Q: How can a small protein grip a site that mixes a strand's backbone hydrogen-bonding groups, nonpolar side chains and arginine-bearing loops? The target is a restriction endonuclease type IV Mrr domain-containing protein, and the design is a 69-residue minibinder.

Target: MTRSRASAKAAGASFERLVADYLAATLDDRIERRRLGGSKDRGDIGGVRDRDGNRVVLECKDYGGRLQPPQWIREAHTERDNDGAAVGVVVAKRRGTTAPGAQYVLMTVDDLVTLLGGTTPKETS

Starting binder: NPSDMDDDEDGDRPAILVIVDRRKNSPAFIERLARLILAMLRRRGIRATASIAYNPRDPNFFLIVIRIQ

This is the structural model for those sequences.
Amino acid sequence: MTRSRASAKAAGASFERLVADYLAATLDDRIERRRLGGSKDRGDIGGVRDRDGNRVVLECKDYGGRLQPPQWIREAHTERDNDGAAVGVVVAKRRGTTAPGAQYVLMTVDDLVTLLGGTTPKETS
Amino acid sequence: NPSDMDDDEDGDRPAILVIVDRRKNSPAFIERLARLILAMLRRRGIRATASIAYNPRDPNFFLIVIRIQ
Repeated sequence: MTRSRASAKAAGASFERLVADYLAATLDDRIERRRLGGSKDRGDIGGVRDRDGNRVVLECKDYGGRLQPPQWIREAHTERDNDGAAVGVVVAKRRGTTAPGAQYVLMTVDDLVTLLGGTTPKETS
Repeated sequence: NPSDMDDDEDGDRPAILVIVDRRKNSPAFIERLARLILAMLRRRGIRATASIAYNPRDPNFFLIVIRIQ
């Protein structure tokens, strides 16, 4: 079932693995990298929920520390919509550190409010 | 204090980047959003600071940089 073929996979897989492993250890052990079976769900990591149960789509970007915030947020939100998730955010590789908790998380205000359990998010409630 | 050069800790400190569309939000409004965000974090027991980053090379958005303490 493994089909790792793209050489770009080596760089992206390393970052995705770093993030997924951290989340699995600290948040929910059901979190894992998406199967790479050609499906680029773009939500590179599946199973993420916040403590209130809201689904979170994570898009990982490793551009060596460069940021493209508007484009990446659009991608994350497209994946959010495809998944029916409450938020879609971007985990962006930060130059100068490999510590998973130090990587950037890029989001909109609405995403952040939802994650914090503010008064808006659970329109699903 | 003193040691500002020592380390801005950018590399080690958690940071959340909140993108805000400049076309919909004036700079003054963005500052209010930053304060709102800090208040929401504080209600959750999370202390943070906020600053607003403006990228002159791409002026269509601002980043609110939230650094968790």

A: The starting binder pairs its first strand with the target's strand, adding contacts from a helix, a loop and its third strand. All structures and effects here are predictions, untested by experiment.

Q: Binder loop residue D7 has no lasting target contact. Is binding worse or better with D7I?

A: Better, by prediction, and it is carried forward. I7 nestles against target L67 and Y104, probably burying nonpolar surface that aspartate suits poorly. Binder S3 gains target P70, and binder D4 engages target R66 and Q68, though contacts with target R94 and V113 are lost.

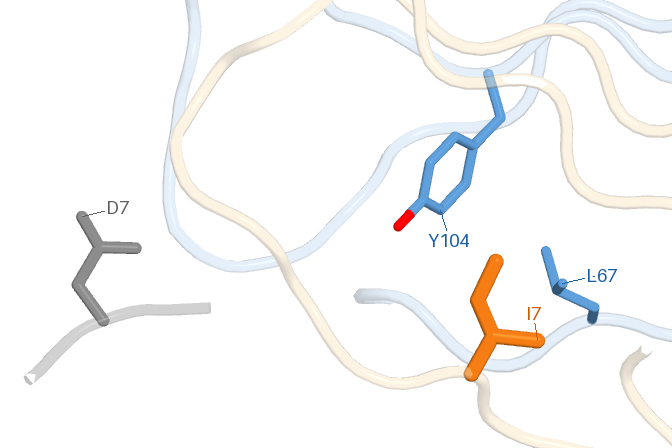
D7I, with the old binder laid onto the new pose, shows the old side chain in gray, the new in orange, and target L67 and Y104 in blue. Each close-up shows one of several predicted models, with close polar atoms joined by dashes; the description keeps to bonds found in a majority of the models.

Q: In the same loop, D12 rests against target T97. Does D12N compromise recognition?

A: No, predicted recognition is unaffected, and D12 stays. Asparagine only grazes target R94, G96, T97 and A102, so the negative charge seems dispensable.

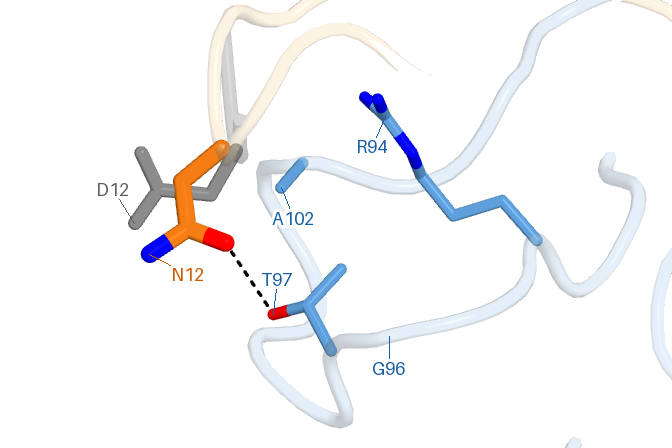
D12N beside target R94, G96, T97 and A102.

Q: F61, on the binder's third strand, covers target P69 and P70. Does F61R strengthen binding?

A: No, modelled binding gets far weaker, and no reliable arrangement emerges. An aromatic face plausibly suits proline rings better than a flexible, charged side chain does.

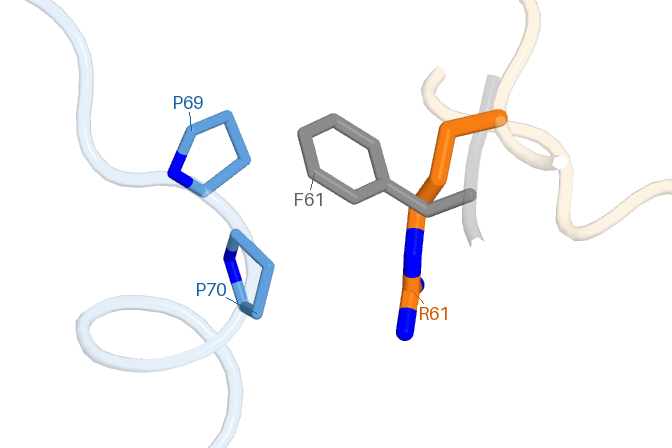
F61R with target P69 and P70.

Q: A15, on the binder's first strand, touches target Y104 and shares a backbone hydrogen bond with target V105. What's the likely effect of A15V?

A: Likely a gain in binding, so it joins D7I. Valine still meets Y104, perhaps filling the space better, although the V105 bond drops out. The backbones of binder I7 and D10 gain hydrogen bonds to target Y104 and R94, respectively. Binder E9 now leans on Y104 instead of hydrogen-bonding to it, and leaves target R94 and R95.

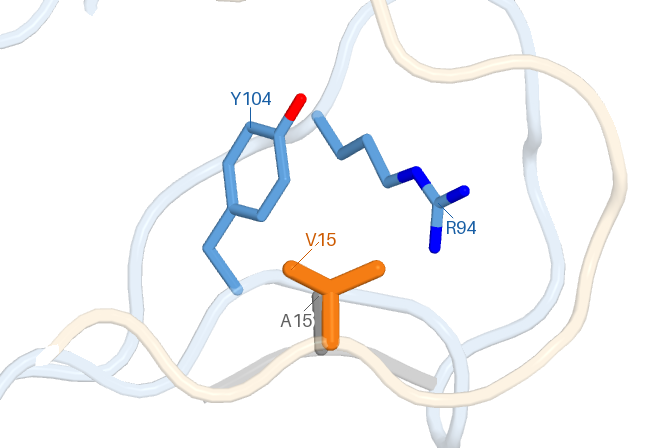
A15V near target R94 and Y104.

Q: Along that strand, I19 contacts target P69, P70, I73, L106 and T108. Does the I19L variant bind less well than the best design so far?

A: No, it is expected to bind just as well, and I19 stays. Leucine keeps the prolines, I73 and a backbone bond to target M107, but loses L106 and T108 as other contacts shift. The patch apparently accepts either shape.

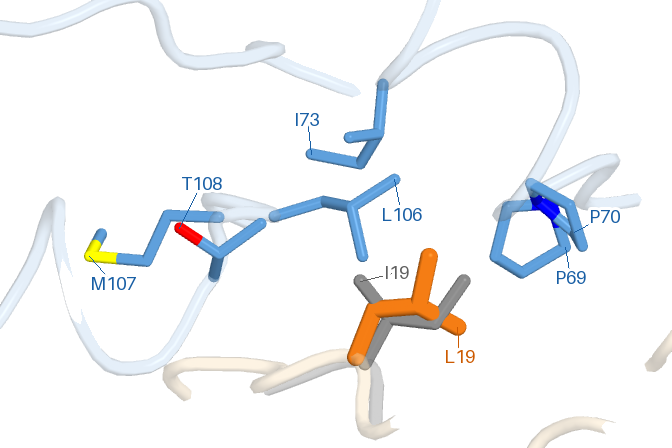
I19L among target P69, P70, I73, L106, M107 and T108.

Q: Binder helix residue R44 touches target L116 and hydrogen-bonds to its backbone, near the target's positive R51. Could R44N give a tighter hold?

A: No, the computed hold stays similar, so R44 remains. Asparagine still touches L116 but hydrogen-bonds to R51 instead. Relief from charge repulsion may offset the lost backbone bond.

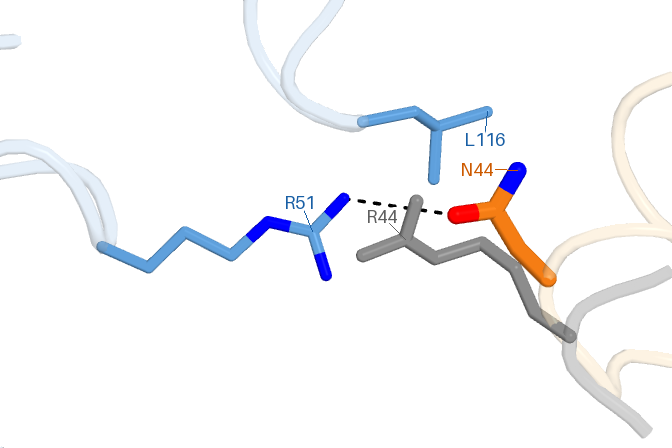
R44N beside target R51 and L116.

Q: Binder loop residue D4 lies against target Q68 and hydrogen-bonds to it. Is binding worse or better with D4Y?

A: Worse, in the prediction. Tyrosine moves to target L67 and P69, while binder M5 loses its backbone pairing with L67 and its contact with P69. The ring may pull the loop out of place, outweighing new contacts elsewhere.

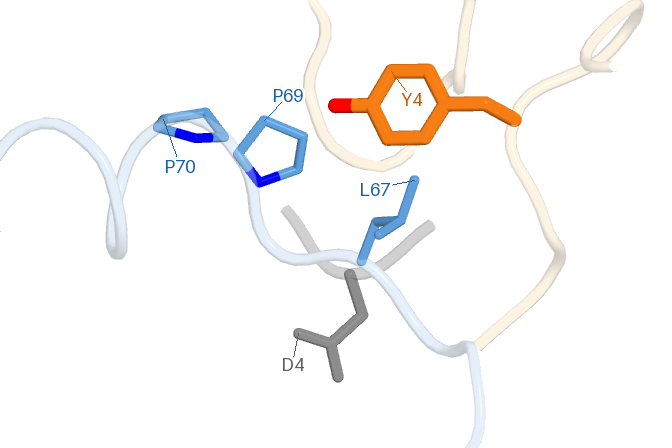
D4Y near target L67, P69 and P70, with the old binder laid onto the new pose.

Q: L63, on the binder's third strand, meets target P69. Does L63Y compromise recognition?

A: Yes, predicted recognition is severely compromised. The binder cannot be placed with confidence, but tyrosine may be too bulky here.

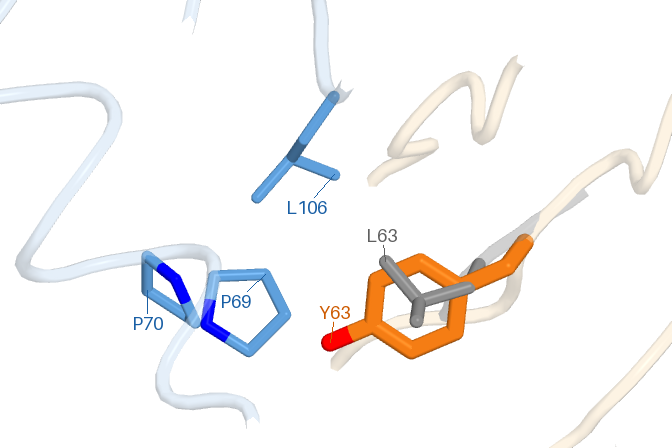
L63Y with target P69, P70 and L106.

Q: L17, on the binder's first strand, sits against target Y104 and L106, and its backbone pairs with target V105 and M107. Does L17N strengthen binding?

A: No, computed binding gets far weaker, with no trustworthy structure. A short polar side chain probably cannot replace leucine's nonpolar packing.

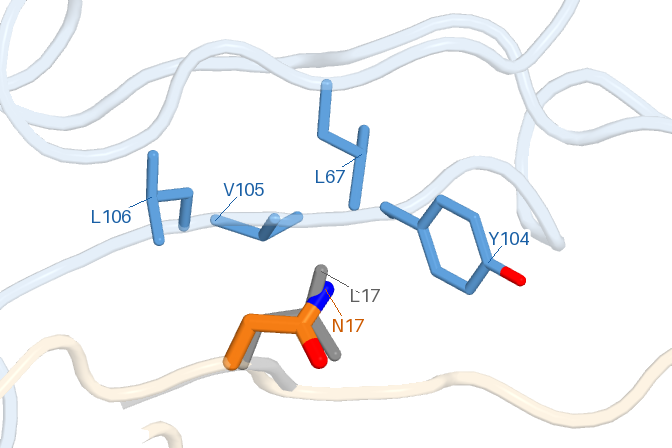
L17N laid onto the earlier design's pose, with target L67, Y104, V105 and L106.

Q: Binder I7 touches target L67 and Y104, and its backbone hydrogen-bonds to the latter. What's the likely effect of I7Y?

A: Likely a large loss in binding. The new contacts are uncertain, but since isoleucine also beats aspartate, this spot seems to favor a compact nonpolar group.

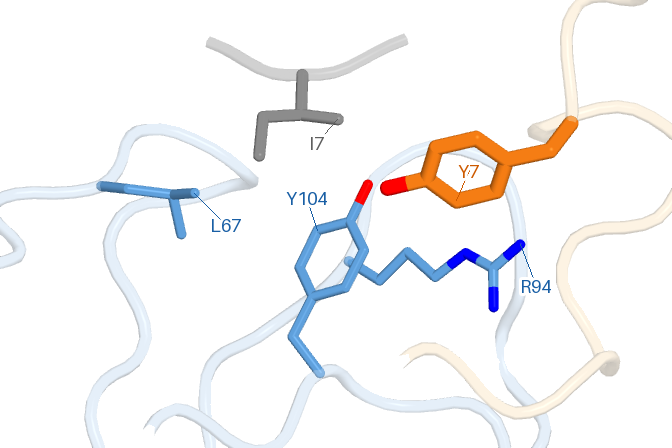
I7Y laid onto the earlier design's pose, with target L67, R94 and Y104.

Q: Back at binder L17, against target Y104 and L106, does the L17K variant bind less well than the best design so far?

A: Yes, far less well by prediction, and without a dependable placement. Lysine has the length to reach, but would presumably bury a charge among nonpolar groups.

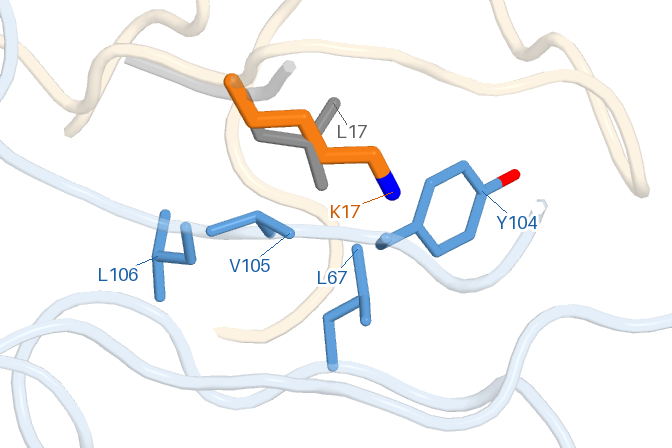
L17K laid onto the earlier design's pose, with target L67, Y104, V105 and L106.

Q: F29, in the binder's helix, leans on target E123. Could F29E give a tighter hold?

A: No, the modelled hold stays similar, and F29 is retained. Glutamate finds no regular partner, and binder L36 parts from target P121, suggesting that these contacts contribute little.

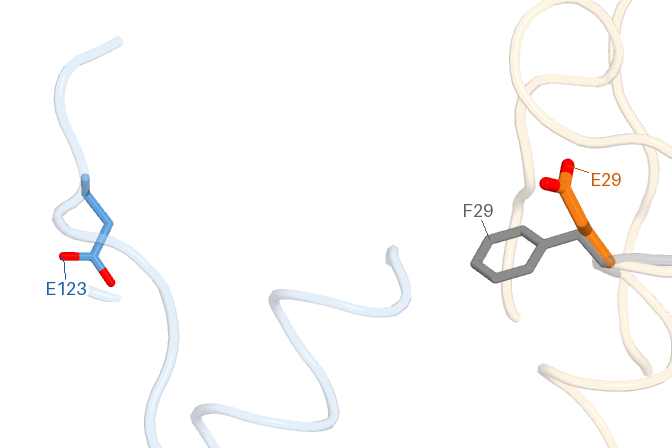
F29E near target E123.

Q: Is binding worse or better with L17Y, which replaces the leucine beside target Y104 and L106 with an aromatic residue?

A: Far worse, as predicted by the model, with no convincing complex. Tyrosine may crowd the paired strands. Together with asparagine and lysine, it suggests that both size and nonpolar character matter.

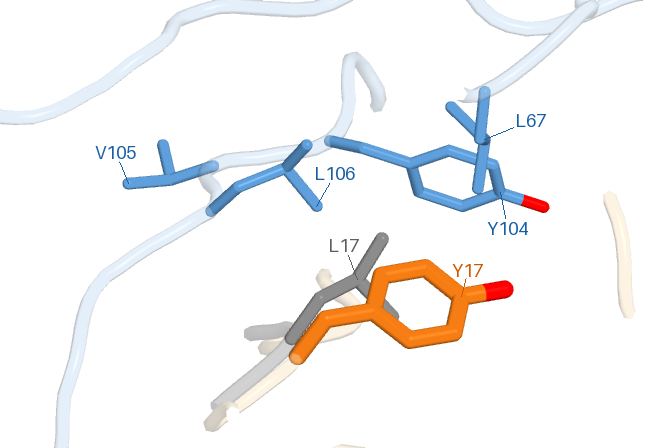
L17Y with target L67, Y104, V105 and L106.

Q: Binder helix residue I37 contacts target L112. Does I37Y compromise recognition?

A: Yes, recognition is expected to suffer greatly. Tyrosine still reaches L112, while the helix loses target E123 and P121. Those losses are harmless in F29E, so the contacts don't explain this result.

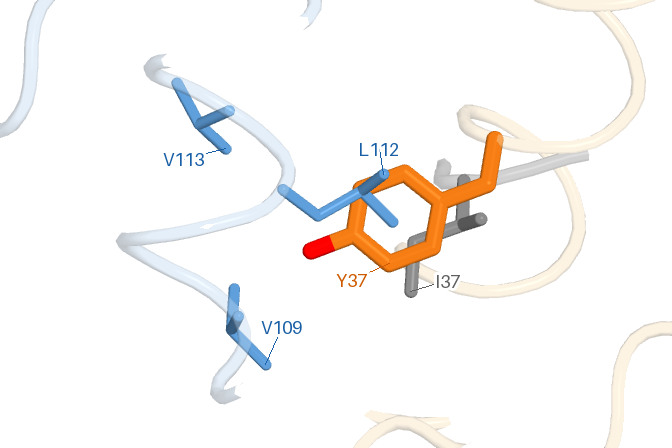
I37Y beside target V109, L112 and V113.

Q: F29Y adds a hydroxyl to the binder ring that touches target E123. Does it strengthen binding?

A: No, predicted binding stays about the same, and it is not adopted. Tyrosine makes no persistent contact, and binder L36 and M40 lose target P121 and L116, respectively. Position 29 again looks peripheral.

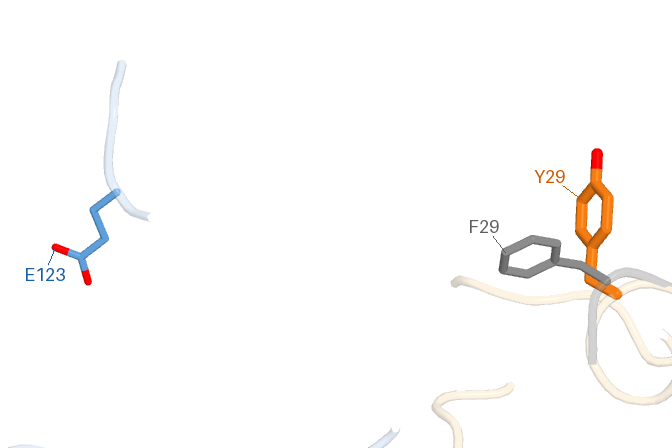
F29Y near target E123.

Q: In the best design so far, binder D12 hydrogen-bonds to target T97. What's the likely effect of D12G?

A: Likely a loss in binding. Glycine merely brushes target R94. Binder I7 and G11 lose their backbone bonds to target Y104 and R94, and binder E9 leaves Y104. Since asparagine is tolerated, glycine's flexibility may be loosening the loop.

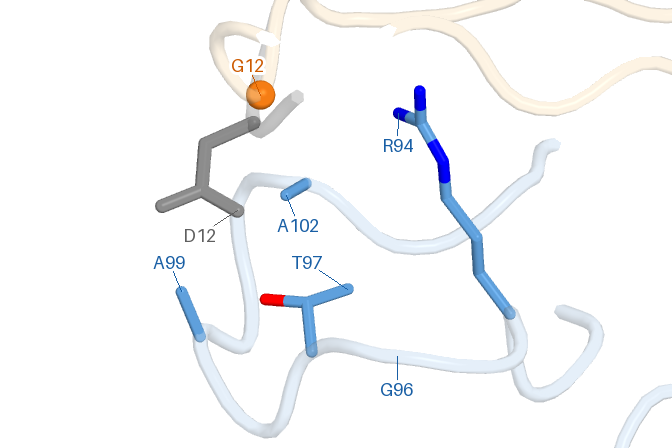
D12G with target R94, G96, T97, A99 and A102.

Q: F29M replaces the ring next to target E123 with a flexible nonpolar chain. Does this variant bind less well than the best design so far?

A: No, it is computed to bind just as well, and F29 stays. Methionine has no consistent partner, and binder L36 again loses target P121, apparently at little cost.

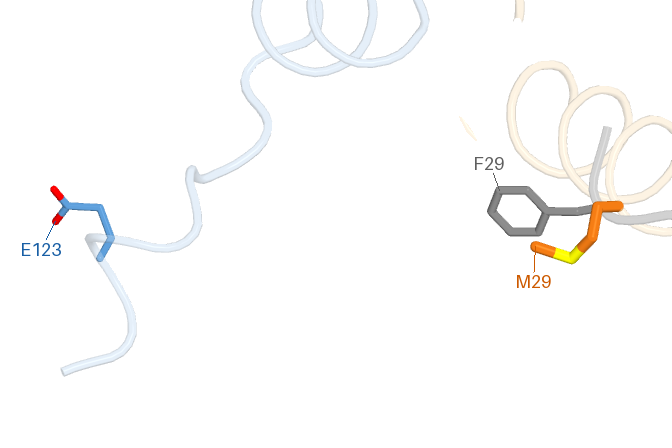
F29M near target E123.

Q: Which design comes out best overall?

A: The one carrying D7I and A15V, which has a confidently modelled interface and is predicted to bind far better than the start.

Its sequence: NPSDMDIDEDGDRPVILVIVDRRKNSPAFIERLARLILAMLRRRGIRATASIAYNPRDPNFFLIVIRIQ

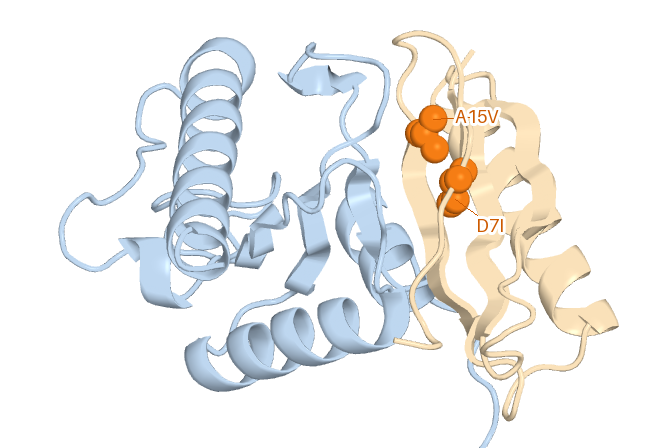
The whole final complex, with the target pale blue, the binder pale orange, and the side chains from D7I and A15V as orange spheres.

Q: What does this target want from a binder?

A: The predictions favor a strand paired with target V105 and M107, surrounded by closely fitted nonpolar side chains. On the binder, that means isoleucine at 7, valine at 15 and leucine at 17 around target Y104, and isoleucine or leucine at 19. Binder F61 and L63 cover the target's proline patch, while binder I37 meets target L112. In the binder's loop, aspartate is favored over tyrosine at 4, and either aspartate or asparagine serves at 12. Binder positions 29 and 44 tolerate the replacements tried, without gain.

The predictions disfavor tyrosine at binder positions 7, 17, 37 and 63, polar or charged side chains at 17, arginine at 61 and glycine at 12. Fit appears to count for more than bulk.